The starting design was a nanobody that sat against its target, a DUF2750 domain-containing protein from Alteromonas, with all three CDR loops engaged. Structures and changes in binding alike were computed predictions, and none was checked by measurement.

Target sequence: MFPETVADKLTDAVIEQAMRLSAEERQELVVSYIAKANEIWLVQGNEGFVMFENGDSVQLPVFPHKDLAQKFVDINEIVGQCTNVALYEFTQTWLPGLEKNGVELVMFPTTSDVENLVMTAEDLAAALNGN

Starting nanobody: DVQLVESGGGLVQPGGSLRLSCAASGRTSRIFKMGWFRQAPGKEREFVVAIARGGSTEDAVSLEGRFTISRDNAKNTVYLQINSLRPEDTAVYYCASNTRFTLFDMTDESLYDYWGQGTLVTVSS

Here is the predicted structure of the unmutated complex.
Amino acid sequence: MFPETVADKLTDAVIEQAMRLSAEERQELVVSYIAKANEIWLVQGNEGFVMFENGDSVQLPVFPHKDLAQKFVDINEIVGQCTNVALYEFTQTWLPGLEKNGVELVMFPTTSDVENLVMTAEDLAAALNGN
Amino acid sequence: DVQLVESGGGLVQPGGSLRLSCAASGRTSRIFKMGWFRQAPGKEREFVVAIARGGSTEDAVSLEGRFTISRDNAKNTVYLQINSLRPEDTAVYYCASNTRFTLFDMTDESLYDYWGQGTLVTVSS
Repeated sequence: MFPETVADKLTDAVIEQAMRLSAEERQELVVSYIAKANEIWLVQGNEGFVMFENGDSVQLPVFPHKDLAQKFVDINEIVGQCTNVALYEFTQTWLPGLEKNGVELVMFPTTSDVENLVMTAEDLAAALNGN
Repeated sequence: DVQLVESGGGLVQPGGSLRLSCAASGRTSRIFKMGWFRQAPGKEREFVVAIARGGSTEDAVSLEGRFTISRDNAKNTVYLQINSLRPEDTAVYYCASNTRFTLFDMTDESLYDYWGQGTLVTVSS
């Protein structure tokens, strides 16, 4: 079970359980946990933030916890470092900038063969206000 | 890689209008911003106008709204409409694109990583 309080480190068992959540459960976890932790995790590569290109869509992967972002990086063999953004900065600066640039958010992706939910920056901003 | 090709430059009379085109090809899904810059003889290259992938635009305040950008997404083409042309608008006009995501403004030319060859606009009596 994922911690109800903010934790600095997750056990391997918690990480593996989180990695097996459904796409809907992963999205709910991101929204609920970042509201408590006051931060969101991204992956920063050598040439900017890691993003998915899917046809004409560009998507920024986001994570509720550093250890989950690191698991994603390890499993997918990504060259990059996990970095956090304070929730206030994310909502006030990042979400408007992502919307302006037509970048969507991929909510806690895991492996390439697993379905993910995608939100617009506007939709995520609305979800965070409803908390 | 992205390739940009400008067209539409030429000789025009003061007070006239001109429309420049910039067609983008290659990995156009990575384009976050497209813009126009210009370089007059003996001067530094300067920002004119840009449009973000999401549709917002920004123009240089000193140009008094005479320069308007538009985009045809189906053709991956942006247009620069120049109205009320003045002799000081004589310059080489460059199309540029930005393919590395940034949160920041459209005016800094160092953020644009692909550039066209330029098209000359001459305004003379």

Residues are numbered sequentially along each chain, without an antibody numbering scheme. In CDR1, the binder's Arg30 formed a salt bridge with target Glu53, and Phe32 lay against target Val58 and Val103. CDR2 hydrogen-bonded to the target's backbone at Asp56 and Lys100. From CDR3, the binder's Phe101 reached a largely hydrophobic patch around target Met51, Trp94 and Leu98. Each step edited the binder and was compared with the best design so far, called the reference.

The first step combined Phe32Trp and Phe101Gln. Phe32 had touched target Val58 and Val103, and Phe101 had touched target Met51, Trp94, Leu98, Asn101 and Val103. The pair was expected to weaken the complex, and the variant had no reliable placement. A larger ring may have crowded one site, or a polar amide may have served the other poorly.

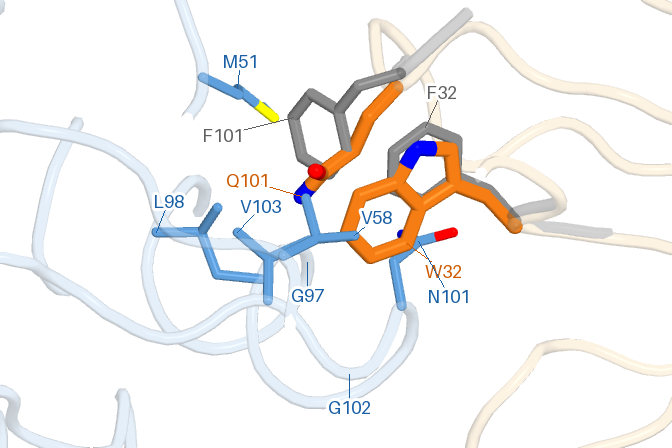
Phe32Trp and Phe101Gln overlaid on the reference pose near target Met51, Val58, Leu98 and Val103, with old side chains gray, new ones orange and target residues blue. Only one of the repeated predictions is pictured each time, with dashes for its possible hydrogen bonds; only those that persist from model to model count as bonds in the text.

Leu111Ile changed a CDR3 residue with no lasting target contact. Given this edit, the model expected improved binding, and the variant became the reference. Ile111 also stayed off the target, but Phe32 gained contact with target Asn101, and Phe101 with target Gly97. The β-branched side chain may have helped indirectly by adjusting the loop.

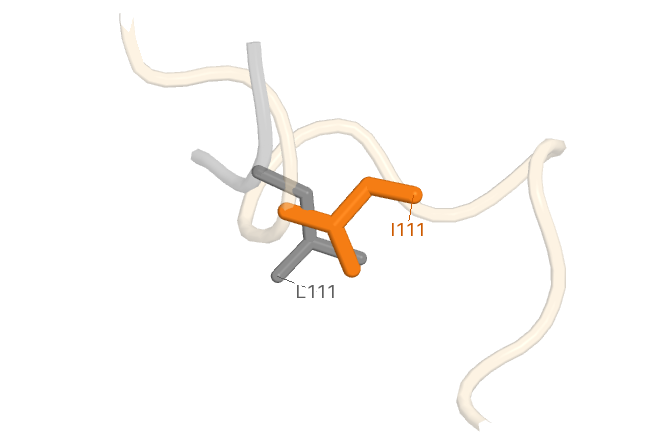
Leu111Ile, with no target residue near enough to draw.

Arg100Asp and Phe101Trp altered neighbors in CDR3, one resting on target Glu47 and the other in the hydrophobic patch. With both applied, predicted binding was greatly reduced, and no dependable pose emerged. Aspartate could have been repelled by the glutamate, and tryptophan could have been too large for the patch.

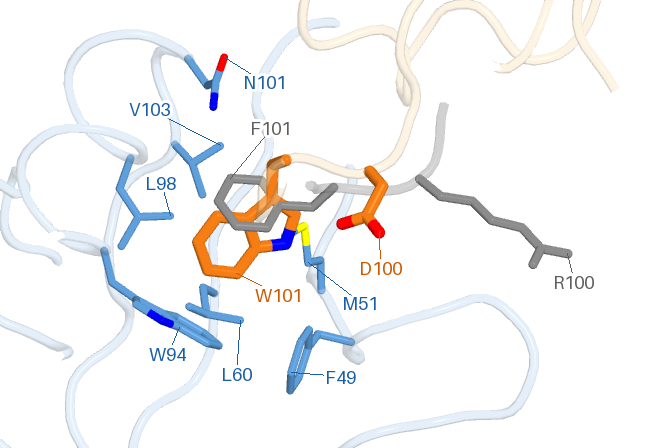
Arg100Asp and Phe101Trp with target Phe49, Met51, Trp94 and Leu98.

Arg53Trp and Gly54Leu came next. Arg53 had hydrogen-bonded to the backbone of target Asp56 and touched target Asn101 and Gly102, while Gly54 had made a backbone-to-backbone bond with target Lys100. The model suggested that this binder might well bind far less avidly, and could not place it with confidence. Two bulky hydrophobic groups probably suited this close, polar contact badly.

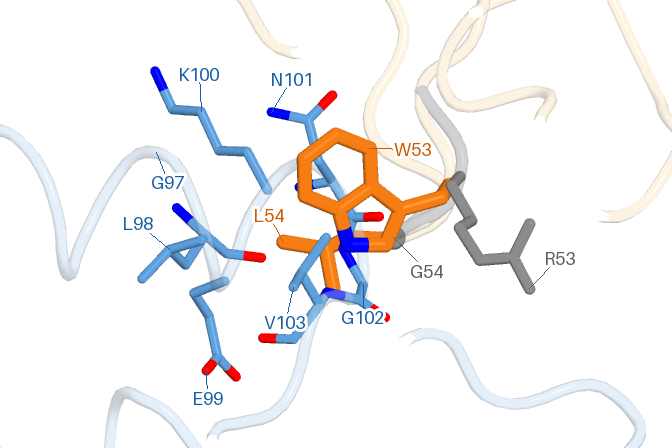
Arg53Trp and Gly54Leu overlaid on the reference pose beside target Lys100, Asn101 and Gly102.

Phe32Met, Arg53Tyr, Phe101Met and Leu103Tyr together replaced both interface phenylalanines, the arginine bonded to target Asp56, and a leucine resting on target Trp94. The set was expected to weaken the complex severely, and it left the pose uncertain. Methionine is hydrophobic but lacks a rigid, flat face, which may have mattered, although no single edit could be blamed.

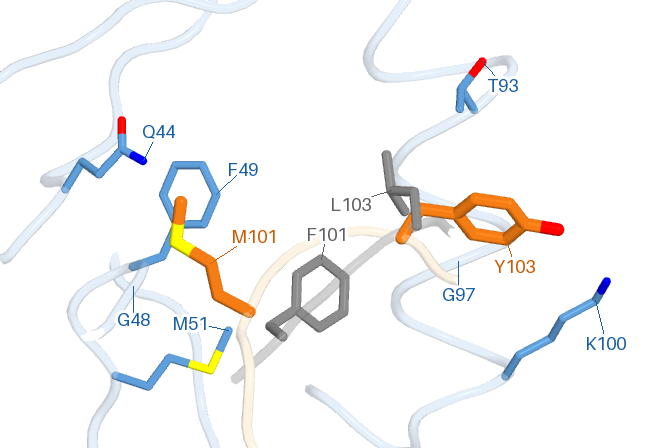
Phe101Met and Leu103Tyr overlaid on the reference pose near target Phe49, Met51, Thr93 and Gly97.

Phe101Asn stood alone, removing the ring that touched target Met51, Trp94, Gly97, Leu98, Asn101 and Val103. Given this edit, the model expected sharply diminished binding and found no convincing pose. A small polar amide presumably could not cover the nonpolar surface. This isolated the binder's Phe101 as important, in keeping with the earlier variants that had replaced it.

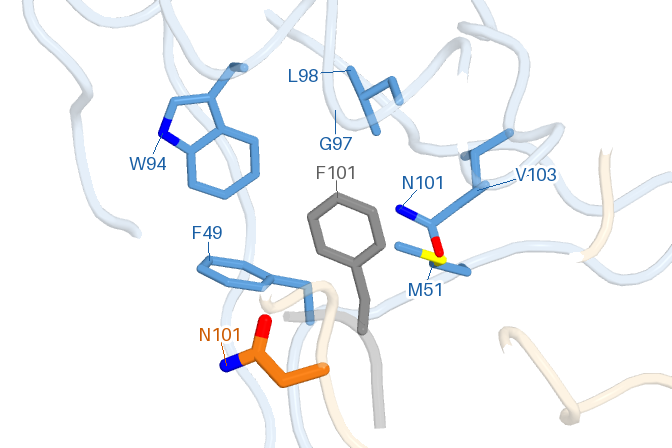
Phe101Asn overlaid on the reference pose among target Met51, Trp94, Leu98 and Val103.

The next step joined Arg30Asp, Arg53Val, Ser56Arg and Leu103Gly. The old residues had, respectively, paired with target Glu53, bonded to target Asp56, grazed target Lys100 and leaned on target Trp94. With these edits applied, modelled binding was much reduced and the placement became unreliable. Two edits put like charges near each other and two removed contacting atoms, so several causes were plausible.

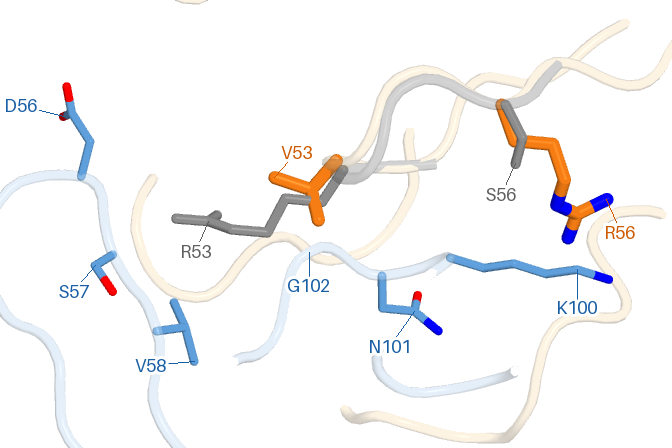
Arg53Val and Ser56Arg overlaid on the reference pose near target Asp56, Val58 and Lys100.

Lys33Ser and Met34Val changed a lysine that hydrogen-bonded to target Asn101 and a methionine with no regular target contact. By prediction, the binder might well bind much less avidly, and its pose was unresolved. The lost bond was one possible cause. Another was disturbed support for CDR1, since this methionine usually points into a nanobody's core.

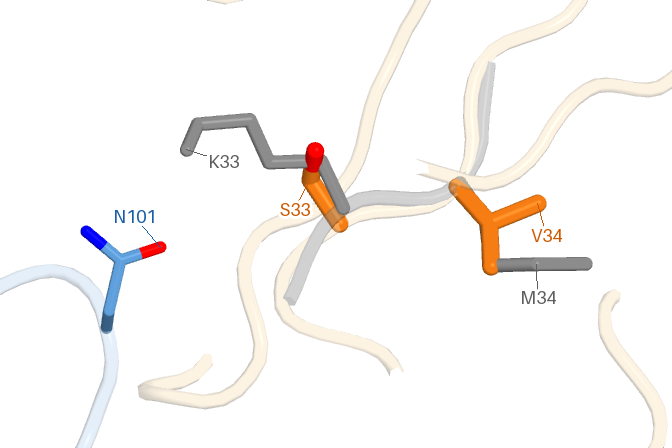
Lys33Ser and Met34Val with target Asn101.

Ser29Asp, Arg30Asp, Lys33Asp and Gly55His followed. Ser29 and Arg30 had both bonded to target Glu53, Lys33 had bonded to target Asn101, and Gly55 had brushed target Lys100. The combination was expected to weaken the complex greatly, and no trustworthy pose was found. A strongly acidic CDR1 facing a glutamate was a likely source of repulsion.

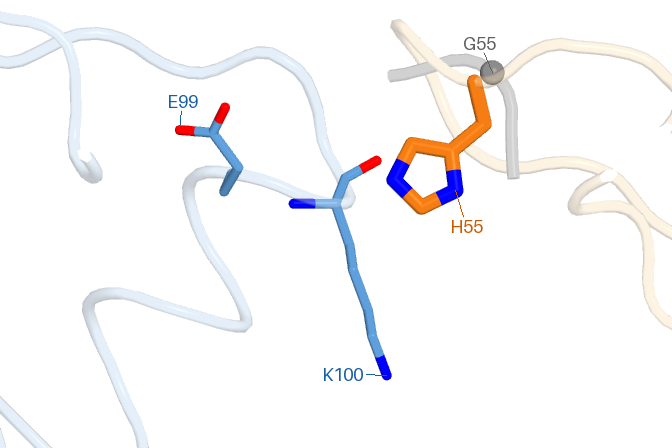
Gly55His overlaid on the reference pose beside target Glu99 and Lys100.

Asn98Glu and Phe104Gly replaced two CDR3 residues that did not consistently touch the target. Given the pair, the model expected improved binding, and both edits entered the reference. Neither new residue made a steady contact. Elsewhere, Arg30 gained a hydrogen bond to the backbone of target Phe49 and Leu103 touched target Gly97, while Arg53 left target Gly102. The loop may have settled differently, but the contacts did not show which edit helped.

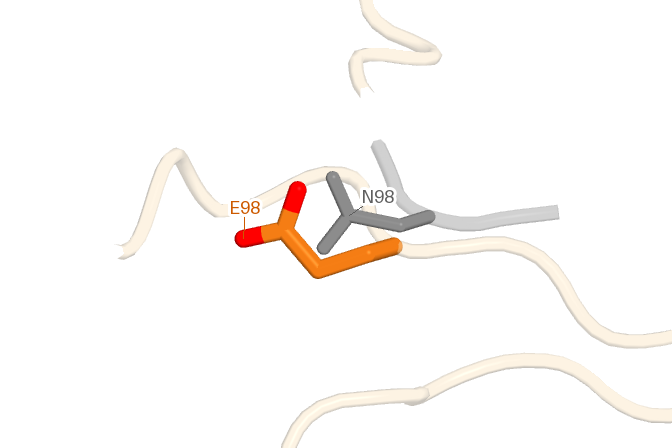
Asn98Glu, with no target residue within drawing range.

Arg53Gly and Gly54Val revisited CDR2, where the arginine now touched target Val58 and Asn101 and the two residues still bonded to the backbone of target Asp56 and Lys100. With the pair applied, predicted binding fell steeply and no firm pose remained. Glycine removed the arginine's reach, and valine may have obstructed the close approach of the two backbones.

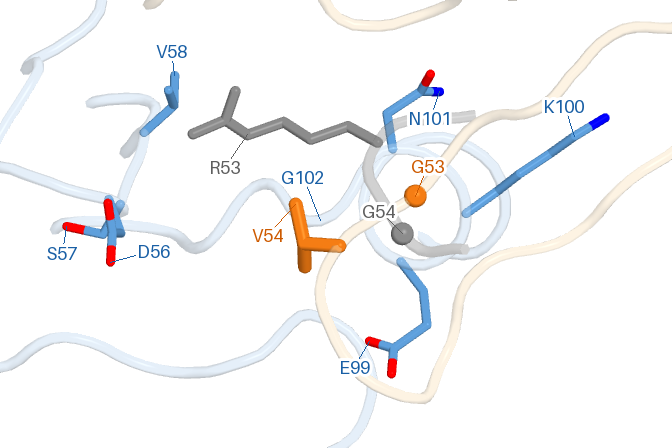
Arg53Gly and Gly54Val overlaid on the reference pose near target Asp56, Val58, Lys100 and Asn101.

Phe32Tyr and Lys33Arg altered the ring lying against target Met51, Val58, Asn101 and Val103, and the lysine bonded to target Asn101. The model indicated that the binder might well bind far less avidly, with no assured placement. Although both edits were conservative, the added hydroxyl or the broader guanidinium group may have found too little room.

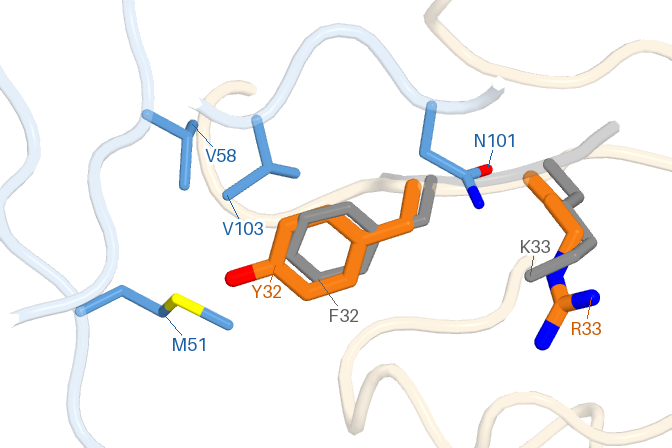
Phe32Tyr and Lys33Arg with target Met51, Val58, Asn101 and Val103.

Arg30Lys and Arg53His replaced two arginines that bonded to the target's backbone, the first at Glu47 and Phe49 and the second at Asp56. The edits were expected to weaken the complex markedly, and the pose was left in doubt. Lysine kept the charge, so arginine's reach and spread of hydrogen-bond donors may have counted at one or both sites.

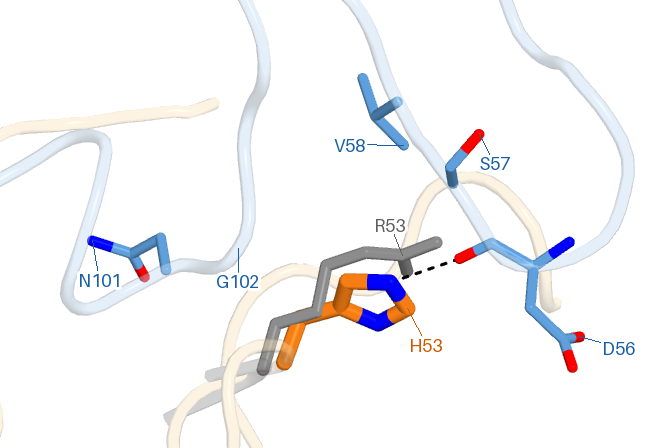
Arg53His with target Asp56, Ser57, Val58 and Asn101.

Lys33Ser returned, this time with Thr107Ser. The lysine had bonded to target Asn101, and the threonine had made no persistent target contact. Given these edits, the model expected improved binding, and both were carried forward. Ser33 only grazed target Asn101, but Arg53 gained a backbone hydrogen bond to that residue, while Phe101 lost contact with target Val103. The lysine's bond thus appeared dispensable. This made Met34Val the likelier culprit in the earlier pairing, although the reference had changed in between.

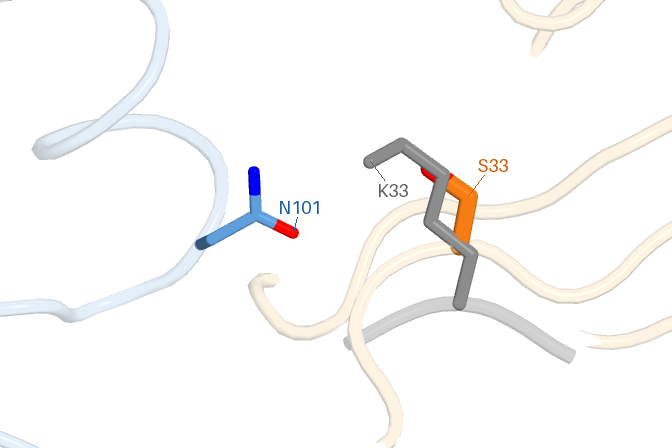
Lys33Ser beside target Asn101.

Arg27Lys and Phe32Leu changed an arginine that formed salt bridges with target Glu47 and Glu53, and the ring against target Met51, Val58, Asn101 and Val103. With both applied, computed binding was greatly reduced and the binder could not be reliably positioned. Leucine may have filled the site incompletely, or lysine may have spanned the two glutamates less well.

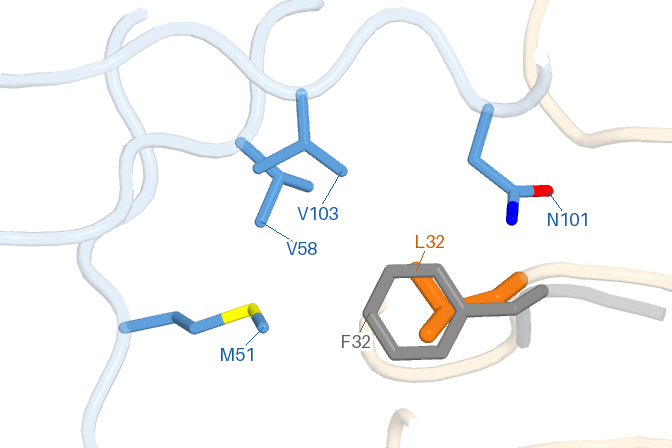
Phe32Leu with target Met51, Val58, Asn101 and Val103.

Glu109Pro changed a CDR3 residue with no stable target contact. With this edit, the model suggested, the binder might well bind about as before, so the reference was kept. Pro109 also stayed clear of the target, and the loop apparently tolerated its restricted backbone.

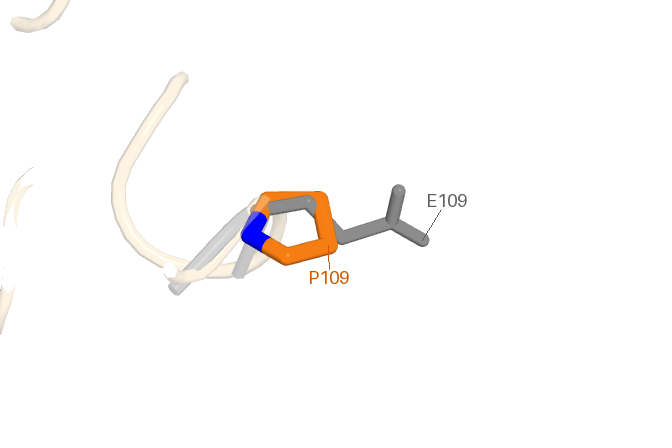
Glu109Pro, with no target residue close enough to show.

Gly54Tyr and Arg100Tyr replaced the glycine bonded to target Lys100 and an arginine that touched target Glu47 and Gly48 and bonded to the backbone of target Asn46. The pair was expected to weaken the complex severely, and it yielded no credible pose. As with leucine and valine, a side chain at binder position 54 may have interfered with the backbone contact, and the loss of the arginine could have added to the cost.

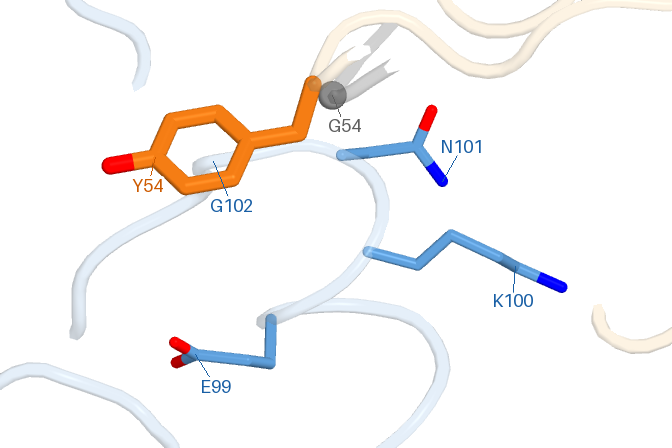
Gly54Tyr with target Glu99, Lys100, Asn101 and Gly102.

Ala52Thr was combined with Thr102Asn, Glu109Pro and Asp113Asn. Of the old residues, only Ala52 had steadily touched the target, at Lys100. Given this set, the model expected improved binding, and the variant became the reference. Thr52 kept the contact and added a hydrogen bond to the backbone of target Lys100, while the other three stayed off the target. Ser56 also came to rest on that lysine, and Arg100 lost its bond to target Asn46. Threonine's new bond was a plausible contributor, but its effect was not isolated.

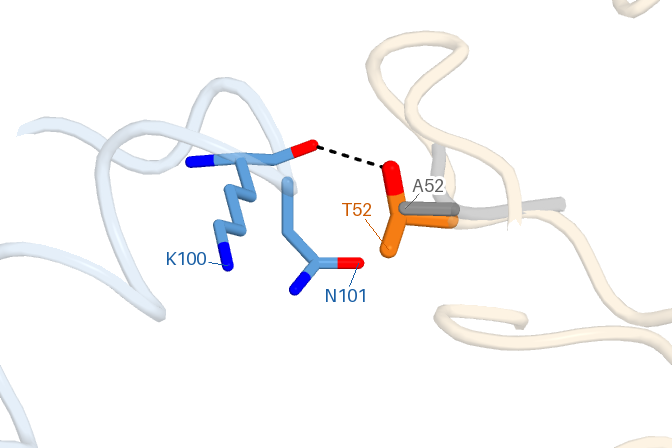
Ala52Thr beside target Lys100 and Asn101.

This design was the best overall, with a confidently modelled interface and predicted binding far better than at the start. It carried Lys33Ser, Ala52Thr, Asn98Glu, Thr102Asn, Phe104Gly, Thr107Ser, Glu109Pro, Leu111Ile and Asp113Asn.

Final nanobody: DVQLVESGGGLVQPGGSLRLSCAASGRTSRIFSMGWFRQAPGKEREFVVAITRGGSTEDAVSLEGRFTISRDNAKNTVYLQINSLRPEDTAVYYCASETRFNLGDMSDPSIYNYWGQGTLVTVSS

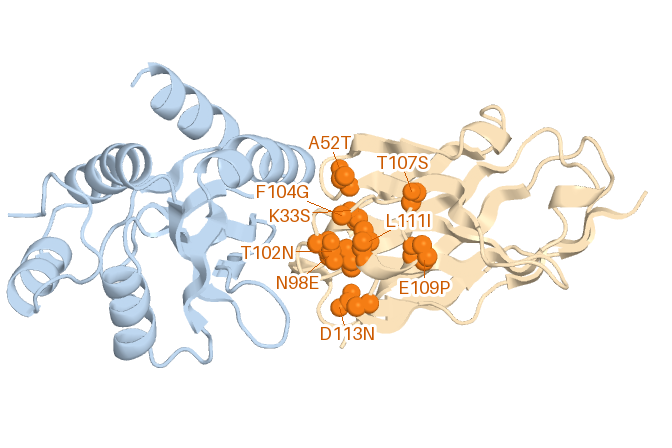
The whole final complex, with the target pale blue, the binder pale orange and the side chains that differ from the start as orange spheres.

For this target, the predictions favored a hydrophobic center with polar contacts around it. The clearest case was the binder's Phe101, against target Met51, Trp94 and Leu98, flanked by Phe32 on target Val58 and Val103 and by Leu103 on target Trp94. Around target Glu53, they favored the binder's Arg27, Ser29 and Arg30, supplying positive charge and hydrogen-bond donors. Along the target's backbone at Asp56, Lys100 and Asn101, they favored a small hydroxyl side chain at binder position 52, arginine at 53 and glycine at 54. The binder's Arg100, beside target Gly48, also seemed worth keeping.

The predictions disfavored replacing either interface phenylalanine, placing acids on the face of CDR1 near target Glu53, adding bulk at binder position 54, and exchanging the contacting arginines, even for lysine. Apart from Phe101, these preferences rested on combined edits. The predicted gains came from variants that kept these anchors and changed nearby residues, mostly in parts of CDR3 that did not touch the target.